The target is U6 snRNA-associated Sm-like protein LSm3: MADEVDQQQTTNTVEEPLDLIRLSLDERIYVKMRNDRELRGRLHAYDQHLNMILGDVEETVTTIEIDEETYEEIYKSTKRNIPMLFVRGDGVVLVAPPLRVG

The starting binder is a nanobody, numbered sequentially along its chain: QVQLVESGGGLVQAGGSLRLSCAASGYTDNILQVGWFRQAPGKEREGVAAMDIDAPITLYADSVKGRFTISRDKGKNTVYLQMDSLKPEDTATYYCAAEVRESSDDYSNHWGQGTQVTVSS

Co-folded model of the target and the binder:
């Protein structure tokens, strides 16, 4: 009975995917791509197909390597900064508002 | 490596037009998208327009919608920015940038040297 009240604590109720992105215009946004490529950047422009122009982008790419001696999976992440990036919407898995990330 | 060269900048009166060109050379088959970005003195660089190379997908910043048009000439590996109804606020160095797929999990961002656009009132 009380769980509907918890949906109101931030007053930011997003009812449509594009409402989430609209709220992020000129702010930072998180974008997960299909190739284990994660993007955090300032949203300069978007359209209804999730095509986006991002600026000041931090890209994280996670890959899996196999240790040749132990055959165990080794997860490696590479981070880089990309001043400006056009994101094609058909490669987007997830968009999220700016997360509080340390 | 991909190399990008911008041209077509200059001095123009408000209300006028310019057409910028971004010529790409090198390993151009791996270019995924091309965009135009600009930076005015004392301001952050901002995205202006972008397009996908293989699909008819274009995107514009709100500040230039209806005035600027991005397009390409597939035969010459050239992307254009037609700028109409120019305003003094459009004064900036304009950069062409490309995202290139280096491998299945590796992408790179390549930039031209920039071309100056100055719009006088």
């Amino acid at each position: 009975m009380a769980d509907e009240v918890d949906q109101q604590q931030t007053t930011n109720t997003v009812e449509e995917p594009l409402d989430l992105i609209r709220l992020s215009l000129d702010e930072r946004i998180y974008v997960k791509m299909r190739n284990d490529r994660e993007l955090r950047g300032r949203l300069h422009a978007y359209d209804q197909h999730l095509n986006m122009i991002l600026g000041d982008v931090e890209e994280t790419v996670t890959t899996i390597e196999i240790d040749e001696e132990t055959y165990e999976e080794i997860y490696k992440s590479t981070k880089r900064n990309i001043p400006m990036l056009f994101v094609r919407g058909d490669g987007v898995v997830l968009v999220a508002p700016p997360l509080r990330v340390g | 490596q991909v190399q990008l060269v911008e041209s077509g900048g200059g001095l123009v009166q408000a209300g006028g037009s310019l057409r910028l060109s971004c010529a790409a050379s090198g390993y151009t088959d791996n270019i995924l998208q091309v965009g135009w970005f600009r930076q005015a003195p004392g301001k952050e660089r901002e995205g202006v327009a972008a397009m996908d190379i293989d699909a008819p997908i274009t995107l514009y910043a709100d500040s230039v919608k209806g005035r600027f048009t991005i397009s390409r000439d597939k035969g010459k590996n050239t992307v254009y920015l037609q700028m109409d109804s120019l305003k003094p606020e459009d004064t900036a160095t304009y950069y062409c940038a490309a995202e290139v797929r280096e491998s299945s999990d590796d992408y790179s961002n390549h930039w031209g040297q920039g071309t100056q656009v100055t719009v006088s009132s």

All structures and effects on binding described here come from computation, not experiment.

Problem. How does the starting design, the first reference, respond to arginine in place of Ser108 in CDR3?

Solution. Computed binding stays about level, so the reference stands. Neither side chain touches the target steadily, which may explain the tolerance for added charge.

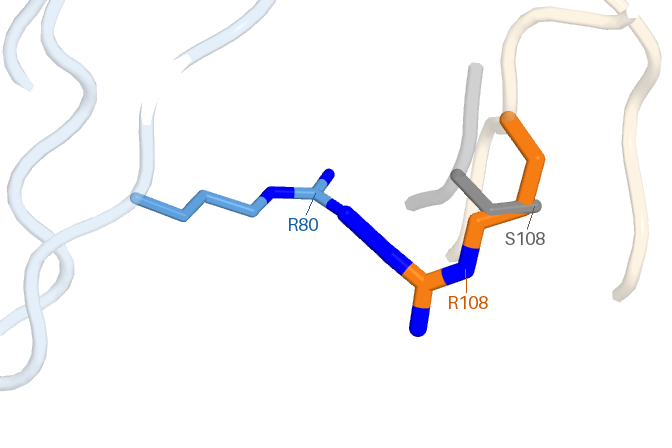
Arginine in place of Ser108 near target Arg80, with the old side chain gray, the new one orange and the target blue. The close-ups each come from a single predicted structure, whose polar contacts are dashed; only those that persist from model to model count as bonds in the text.

Problem. What follows from leucine in place of Asp52 in CDR2 and lysine in place of Asp106 in CDR3?

Solution. The candidate is a poorer predicted binder and is dropped. Asp52 forms a salt bridge with target Arg88, while Asp106 only grazes target Arg80; the candidate cannot be placed reliably. Losing the bridge is a plausible cause, though neither mutation is isolated.

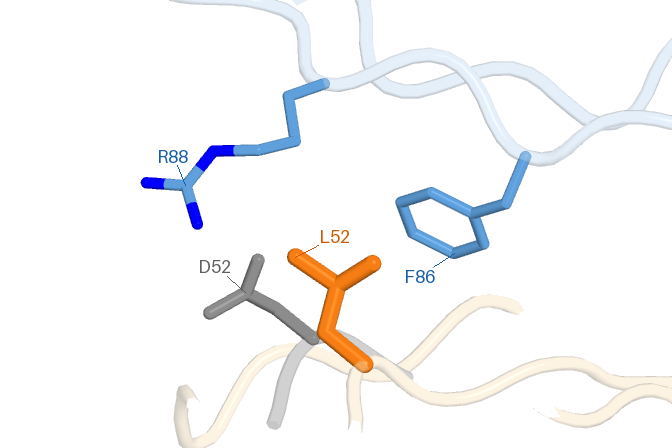
Leucine in place of Asp52, with target Phe86 and Arg88.

Problem. How does CDR3 take phenylalanine in place of Tyr107 and glutamine in place of Ser108?

Solution. Predicted binding is much the same, and neither mutation is kept. Tyr107 rests against target Arg37, whereas Phe107 makes a backbone hydrogen bond to target Arg80, which Gln108 brushes. These changes may offset each other.

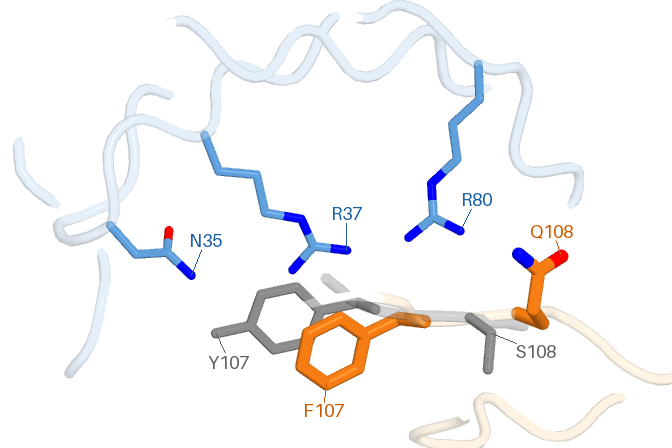
Phenylalanine in place of Tyr107 and glutamine in place of Ser108, with target Asn35, Arg37 and Arg80.

Problem. What about phenylalanine in place of Met51 in CDR2, with glutamate in place of Ser108?

Solution. Computed binding holds steady, leaving the reference unchanged. Met51 only skims target Phe86, and neither new residue engages the target consistently, so little seems at stake.

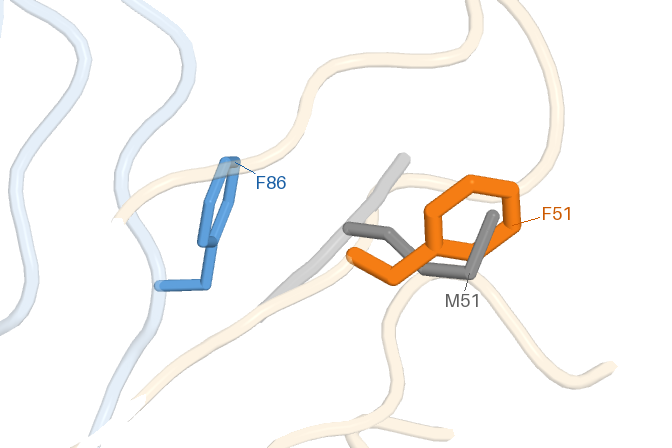
Phenylalanine in place of Met51, with target Phe86.

Problem. What does glutamate in place of Ala50 in CDR2 do?

Solution. Computed binding goes down sharply, and alanine stays. Its methyl group nestles against target Ile53 and Phe86, while the glutamate candidate finds no convincing position. This hydrophobic spot probably lacks room for a longer side chain and makes burying a charge costly.

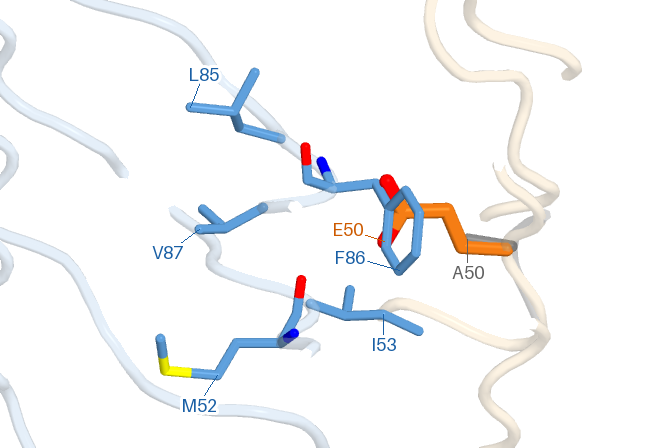
Glutamate in place of Ala50, laid onto the reference pose, with target Met52, Ile53, Leu85, Phe86 and Val87.

Problem. How does methionine in place of Leu59 in CDR2 fare?

Solution. It gives a poorer predicted binder and is set aside. Leu59 lies against target Ala45, Tyr46, Asp47, Asn51, Met52, Ile53 and Phe86; with methionine, the binder's placement becomes uncertain. Both residues are hydrophobic, so leucine's branched shape appears to matter.

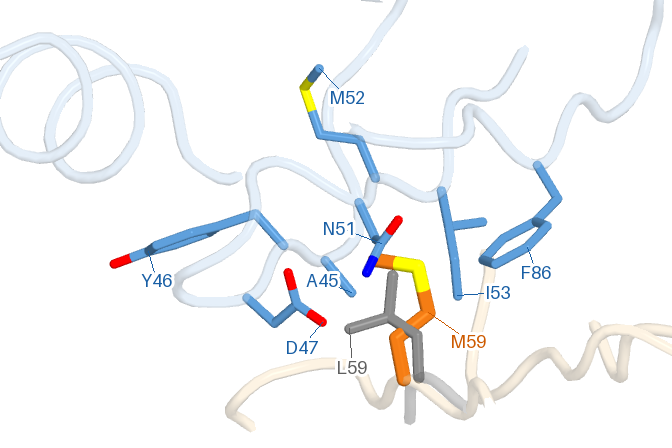
Methionine in place of Leu59, with target residues including Tyr46, Ile53 and Phe86.

Problem. What happens with glutamine in place of Asp52 and phenylalanine in place of Leu59?

Solution. Computed binding goes down, and the pair is discarded. No dependable arrangement emerges. Neutral glutamine cannot form the salt bridge to target Arg88, and a rigid ring may fit leucine's site badly; either could be responsible.

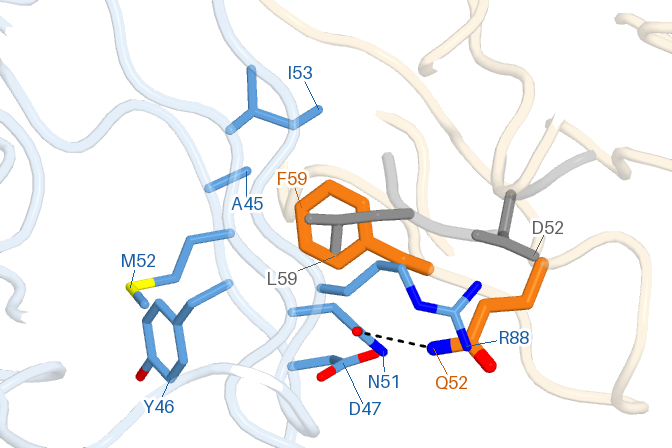
Phenylalanine in place of Leu59 and glutamine in place of Asp52, with target residues including Tyr46, Ile53 and Arg88.

Problem. What comes of histidine in place of Leu59, with alanine in place of Asn109 in CDR3?

Solution. This candidate is a much poorer predicted binder and is not kept. Its position on the target is unresolved. Asn109 only brushes target Ile82, Pro83 and Met84, so a polar ring in leucine's extensive site is the likelier, though unproven, cause.

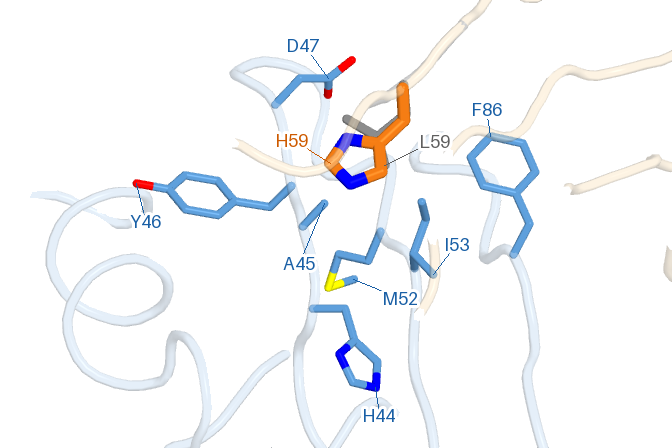
Histidine in place of Leu59, laid onto the reference pose, with target residues including His44, Tyr46 and Phe86.

Problem. And arginine in place of Leu59, with alanine in place of Ser104 in CDR3?

Solution. Computed binding falls steeply, so the reference stands. The candidate has no trustworthy placement. Ser104 hardly reaches target Asn35, which points suspicion at the long, charged arginine replacing leucine's close packing.

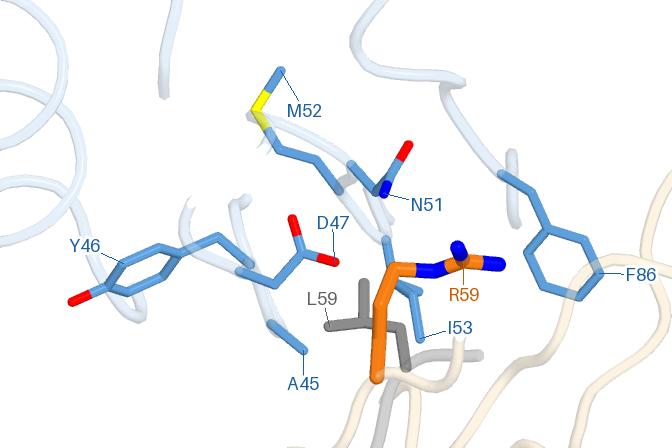
Arginine in place of Leu59, with target residues including Asp47, Ile53 and Phe86.

Problem. What is the effect of serine in place of Ala55 in CDR2 and threonine in place of Glu102 in CDR3?

Solution. The candidate is a better predicted binder and becomes the reference. Residue 55 grazes target Arg88 before and after, and residue 102 has no lasting contact in either form. The contacts do not explain the gain.

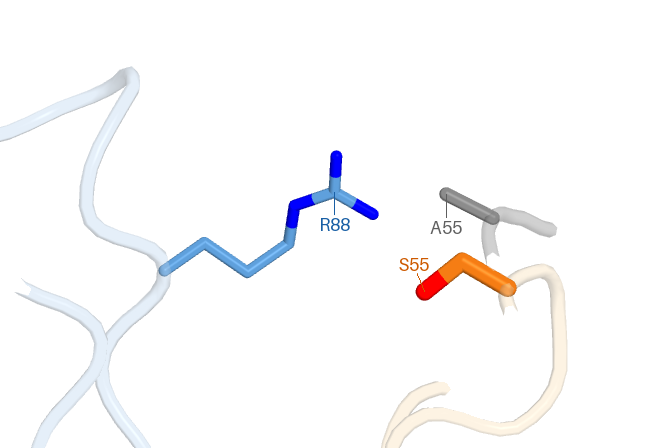
Serine in place of Ala55, with target Arg88.

Problem. How do methionine in place of Val34 in CDR1 and glycine in place of Asp105 in CDR3 fare?

Solution. Computed binding goes up, and both mutations join the reference. Neither position contacts the target steadily, before or after, but binder Glu99 gains a salt bridge with target Arg37. The loops may settle differently, an indirect effect that cannot be assigned to one mutation.

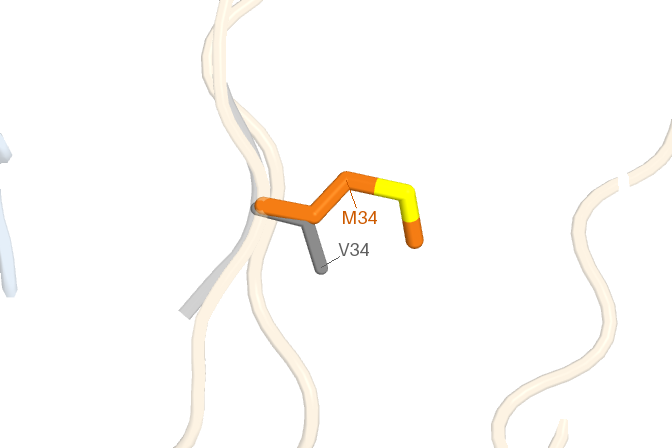
Methionine in place of Val34, with no target residue close enough to draw.

Problem. What does proline in place of Tyr107 do?

Solution. It makes a poorer predicted binder, so tyrosine stays. The backbone hydrogen bond to target Arg80 survives, but packing against target Arg37 disappears, and binder Glu99 loses touch with target Leu85. Since phenylalanine is tolerated in an earlier pair, an aromatic ring seems useful here.

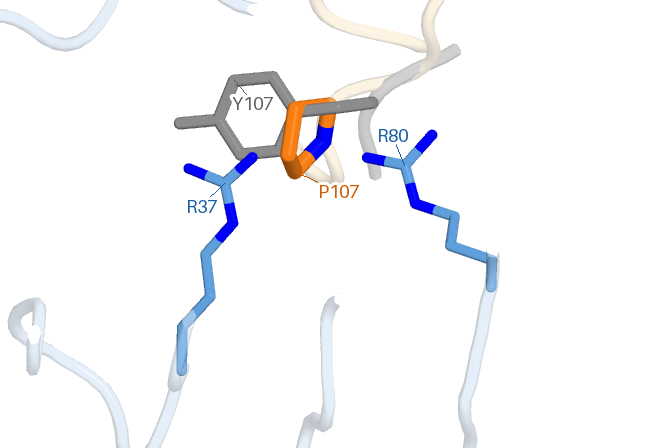
Proline in place of Tyr107, with target Arg37 and Arg80.

Problem. What follows from leucine in place of Gly35 in CDR1?

Solution. Computed binding goes up, making this candidate the reference. Glycine scarcely reaches target Met84, whereas leucine presses against both Met84 and Leu85. Covering these hydrophobic strand residues apparently outweighs the loss of a hydrogen bond from binder Asn109 to the backbone of target Met84.

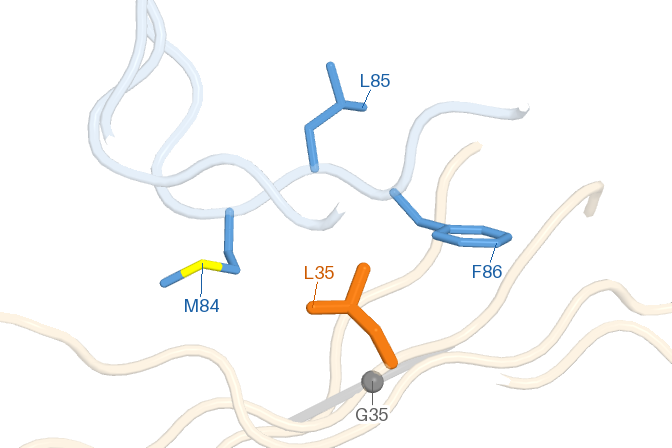
Leucine in place of Gly35, with target Met84, Leu85 and Phe86.

Problem. How does glycine in place of Asn109 fare?

Solution. The result is a poorer predicted binder, and asparagine stays. Asn109 leans on target Ile82, while glycine merely skims target Met84. In the binder framework, Arg45 loses its salt bridge to target Asp56 and its packing against target Pro83. New contacts, from binder Phe37 to target His44 and Ile53 and from binder Ala97 to target Met84, seem not to compensate.

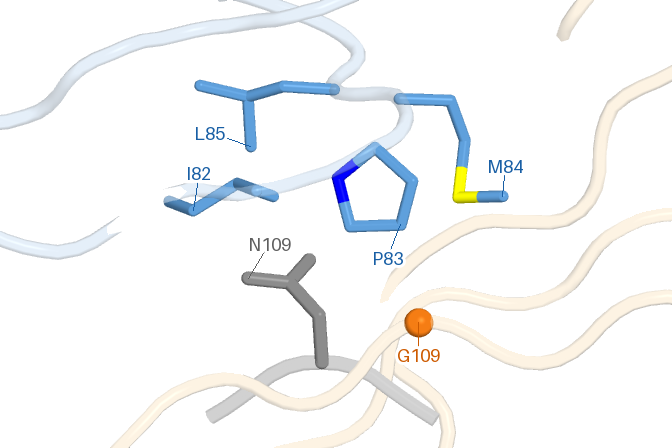
Glycine in place of Asn109, with target Ile82, Pro83, Met84 and Leu85.

Problem. What happens with leucine in place of Glu99 in CDR3?

Solution. Computed binding goes down, and glutamate is retained. Leucine preserves packing against target Leu85 but forfeits the salt bridge with target Arg37. That charge pair is probably worth more than the hydrogen bond binder Gln33 gains to the backbone of target Phe86.

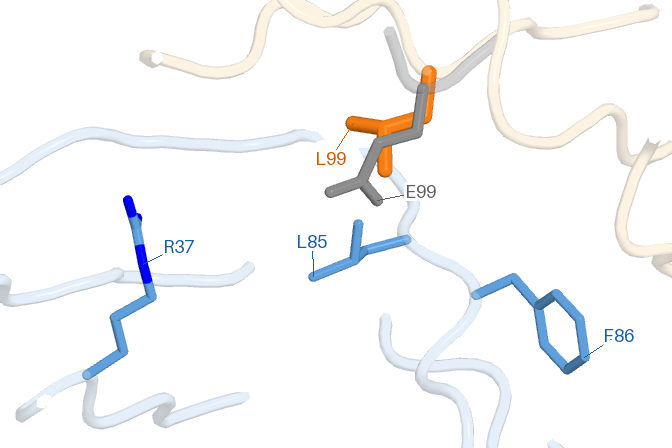
Leucine in place of Glu99, with target Arg37, Leu85 and Phe86.

Problem. What about serine in place of Asp29 in CDR1?

Solution. Predicted binding is essentially unchanged, and the reference stays. Neither residue holds a target contact, so this charge appears dispensable.

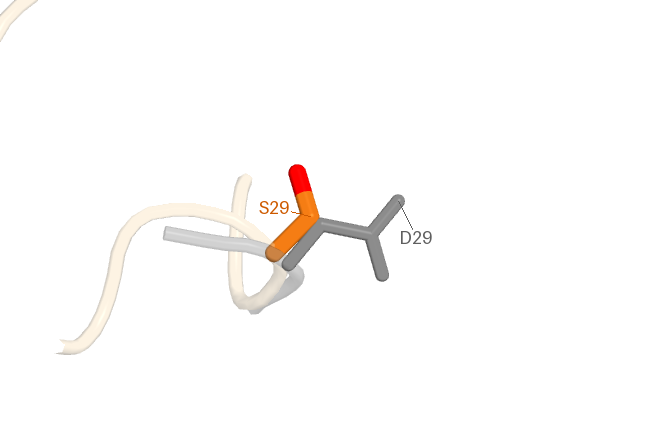
Serine in place of Asp29, with no target residue close enough to draw.

Problem. What comes of isoleucine in place of Leu35 and phenylalanine in place of Leu59?

Solution. The candidate is a far poorer predicted binder and is dropped. The reference's leucines cover target Met84 and Leu85 and the patch around target Ile53, whereas the candidate cannot be positioned with confidence. Phe59 again accompanies a loss, suggesting a shape mismatch, though isoleucine's branching near the backbone may contribute.

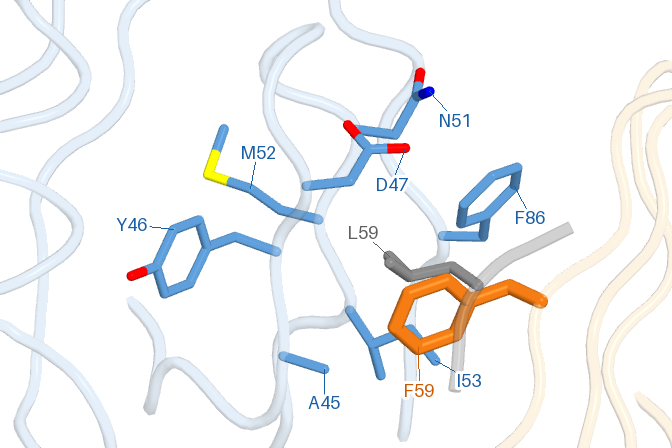
Phenylalanine in place of Leu59, with target residues including Tyr46, Ile53 and Phe86.

Problem. What does glycine in place of Asn30 in CDR1 do?

Solution. Computed binding hardly moves, and the mutation is not adopted. Neither residue has a stable target contact. Binder Leu35 picks up packing against target Phe86, without evident benefit.

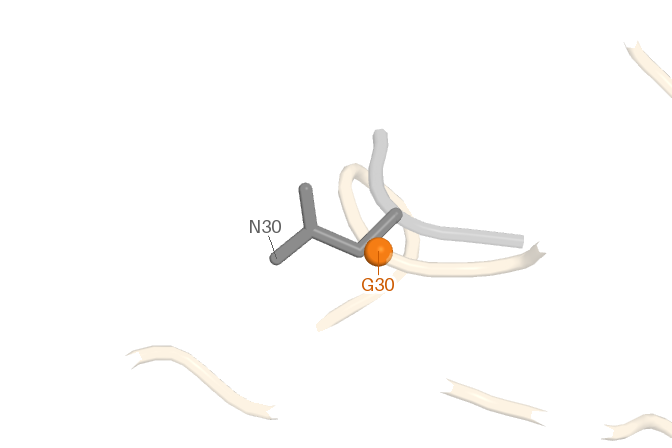
Glycine in place of Asn30, with no target residue close enough to draw.

The best design, a far better predicted binder than the start, carries Met34, Leu35, Ser55, Thr102 and Gly105: QVQLVESGGGLVQAGGSLRLSCAASGYTDNILQMLWFRQAPGKEREGVAAMDIDSPITLYADSVKGRFTISRDKGKNTVYLQMDSLKPEDTATYYCAAEVRTSSGDYSNHWGQGTQVTVSS

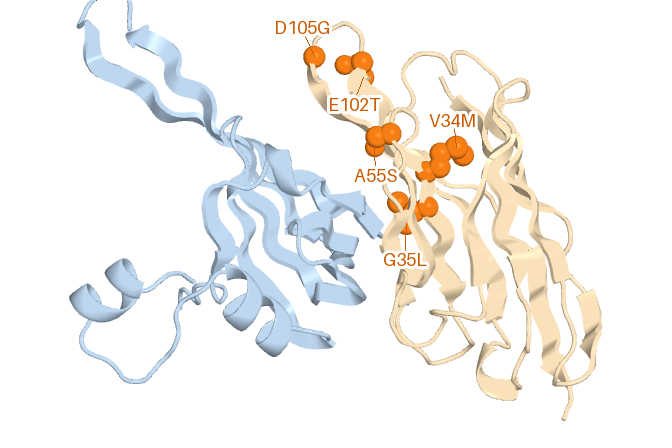
The final complex, with the target pale blue, the binder pale orange and the side chains that differ from the start as orange spheres.

The predictions favor a binder that covers the target's hydrophobic strand residues Ile53, Met84, Leu85 and Phe86 with closely fitting side chains. On the binder, that means leucine at 59 and 35 and a small alanine at 50, supported in the confidently modelled final interface by Gln33, Phe37, Ile57 and Trp111.

Around this core they favor complementary charges: binder Glu99 with target Arg37, binder Asp52 with target Arg88, and the untested framework residues Glu44 and Arg45 with target Arg42 and Asp56, respectively. An aromatic residue at binder position 107 and asparagine at 109 suit the edge near target Arg37 and Ile82.

The predictions argue against glutamate at binder position 50, proline at 107, glycine at 109, removing the salt-bridging acids, and replacing Leu59 even with another hydrophobic residue. Positions with little target contact are more forgiving, and changes there sometimes raise computed binding.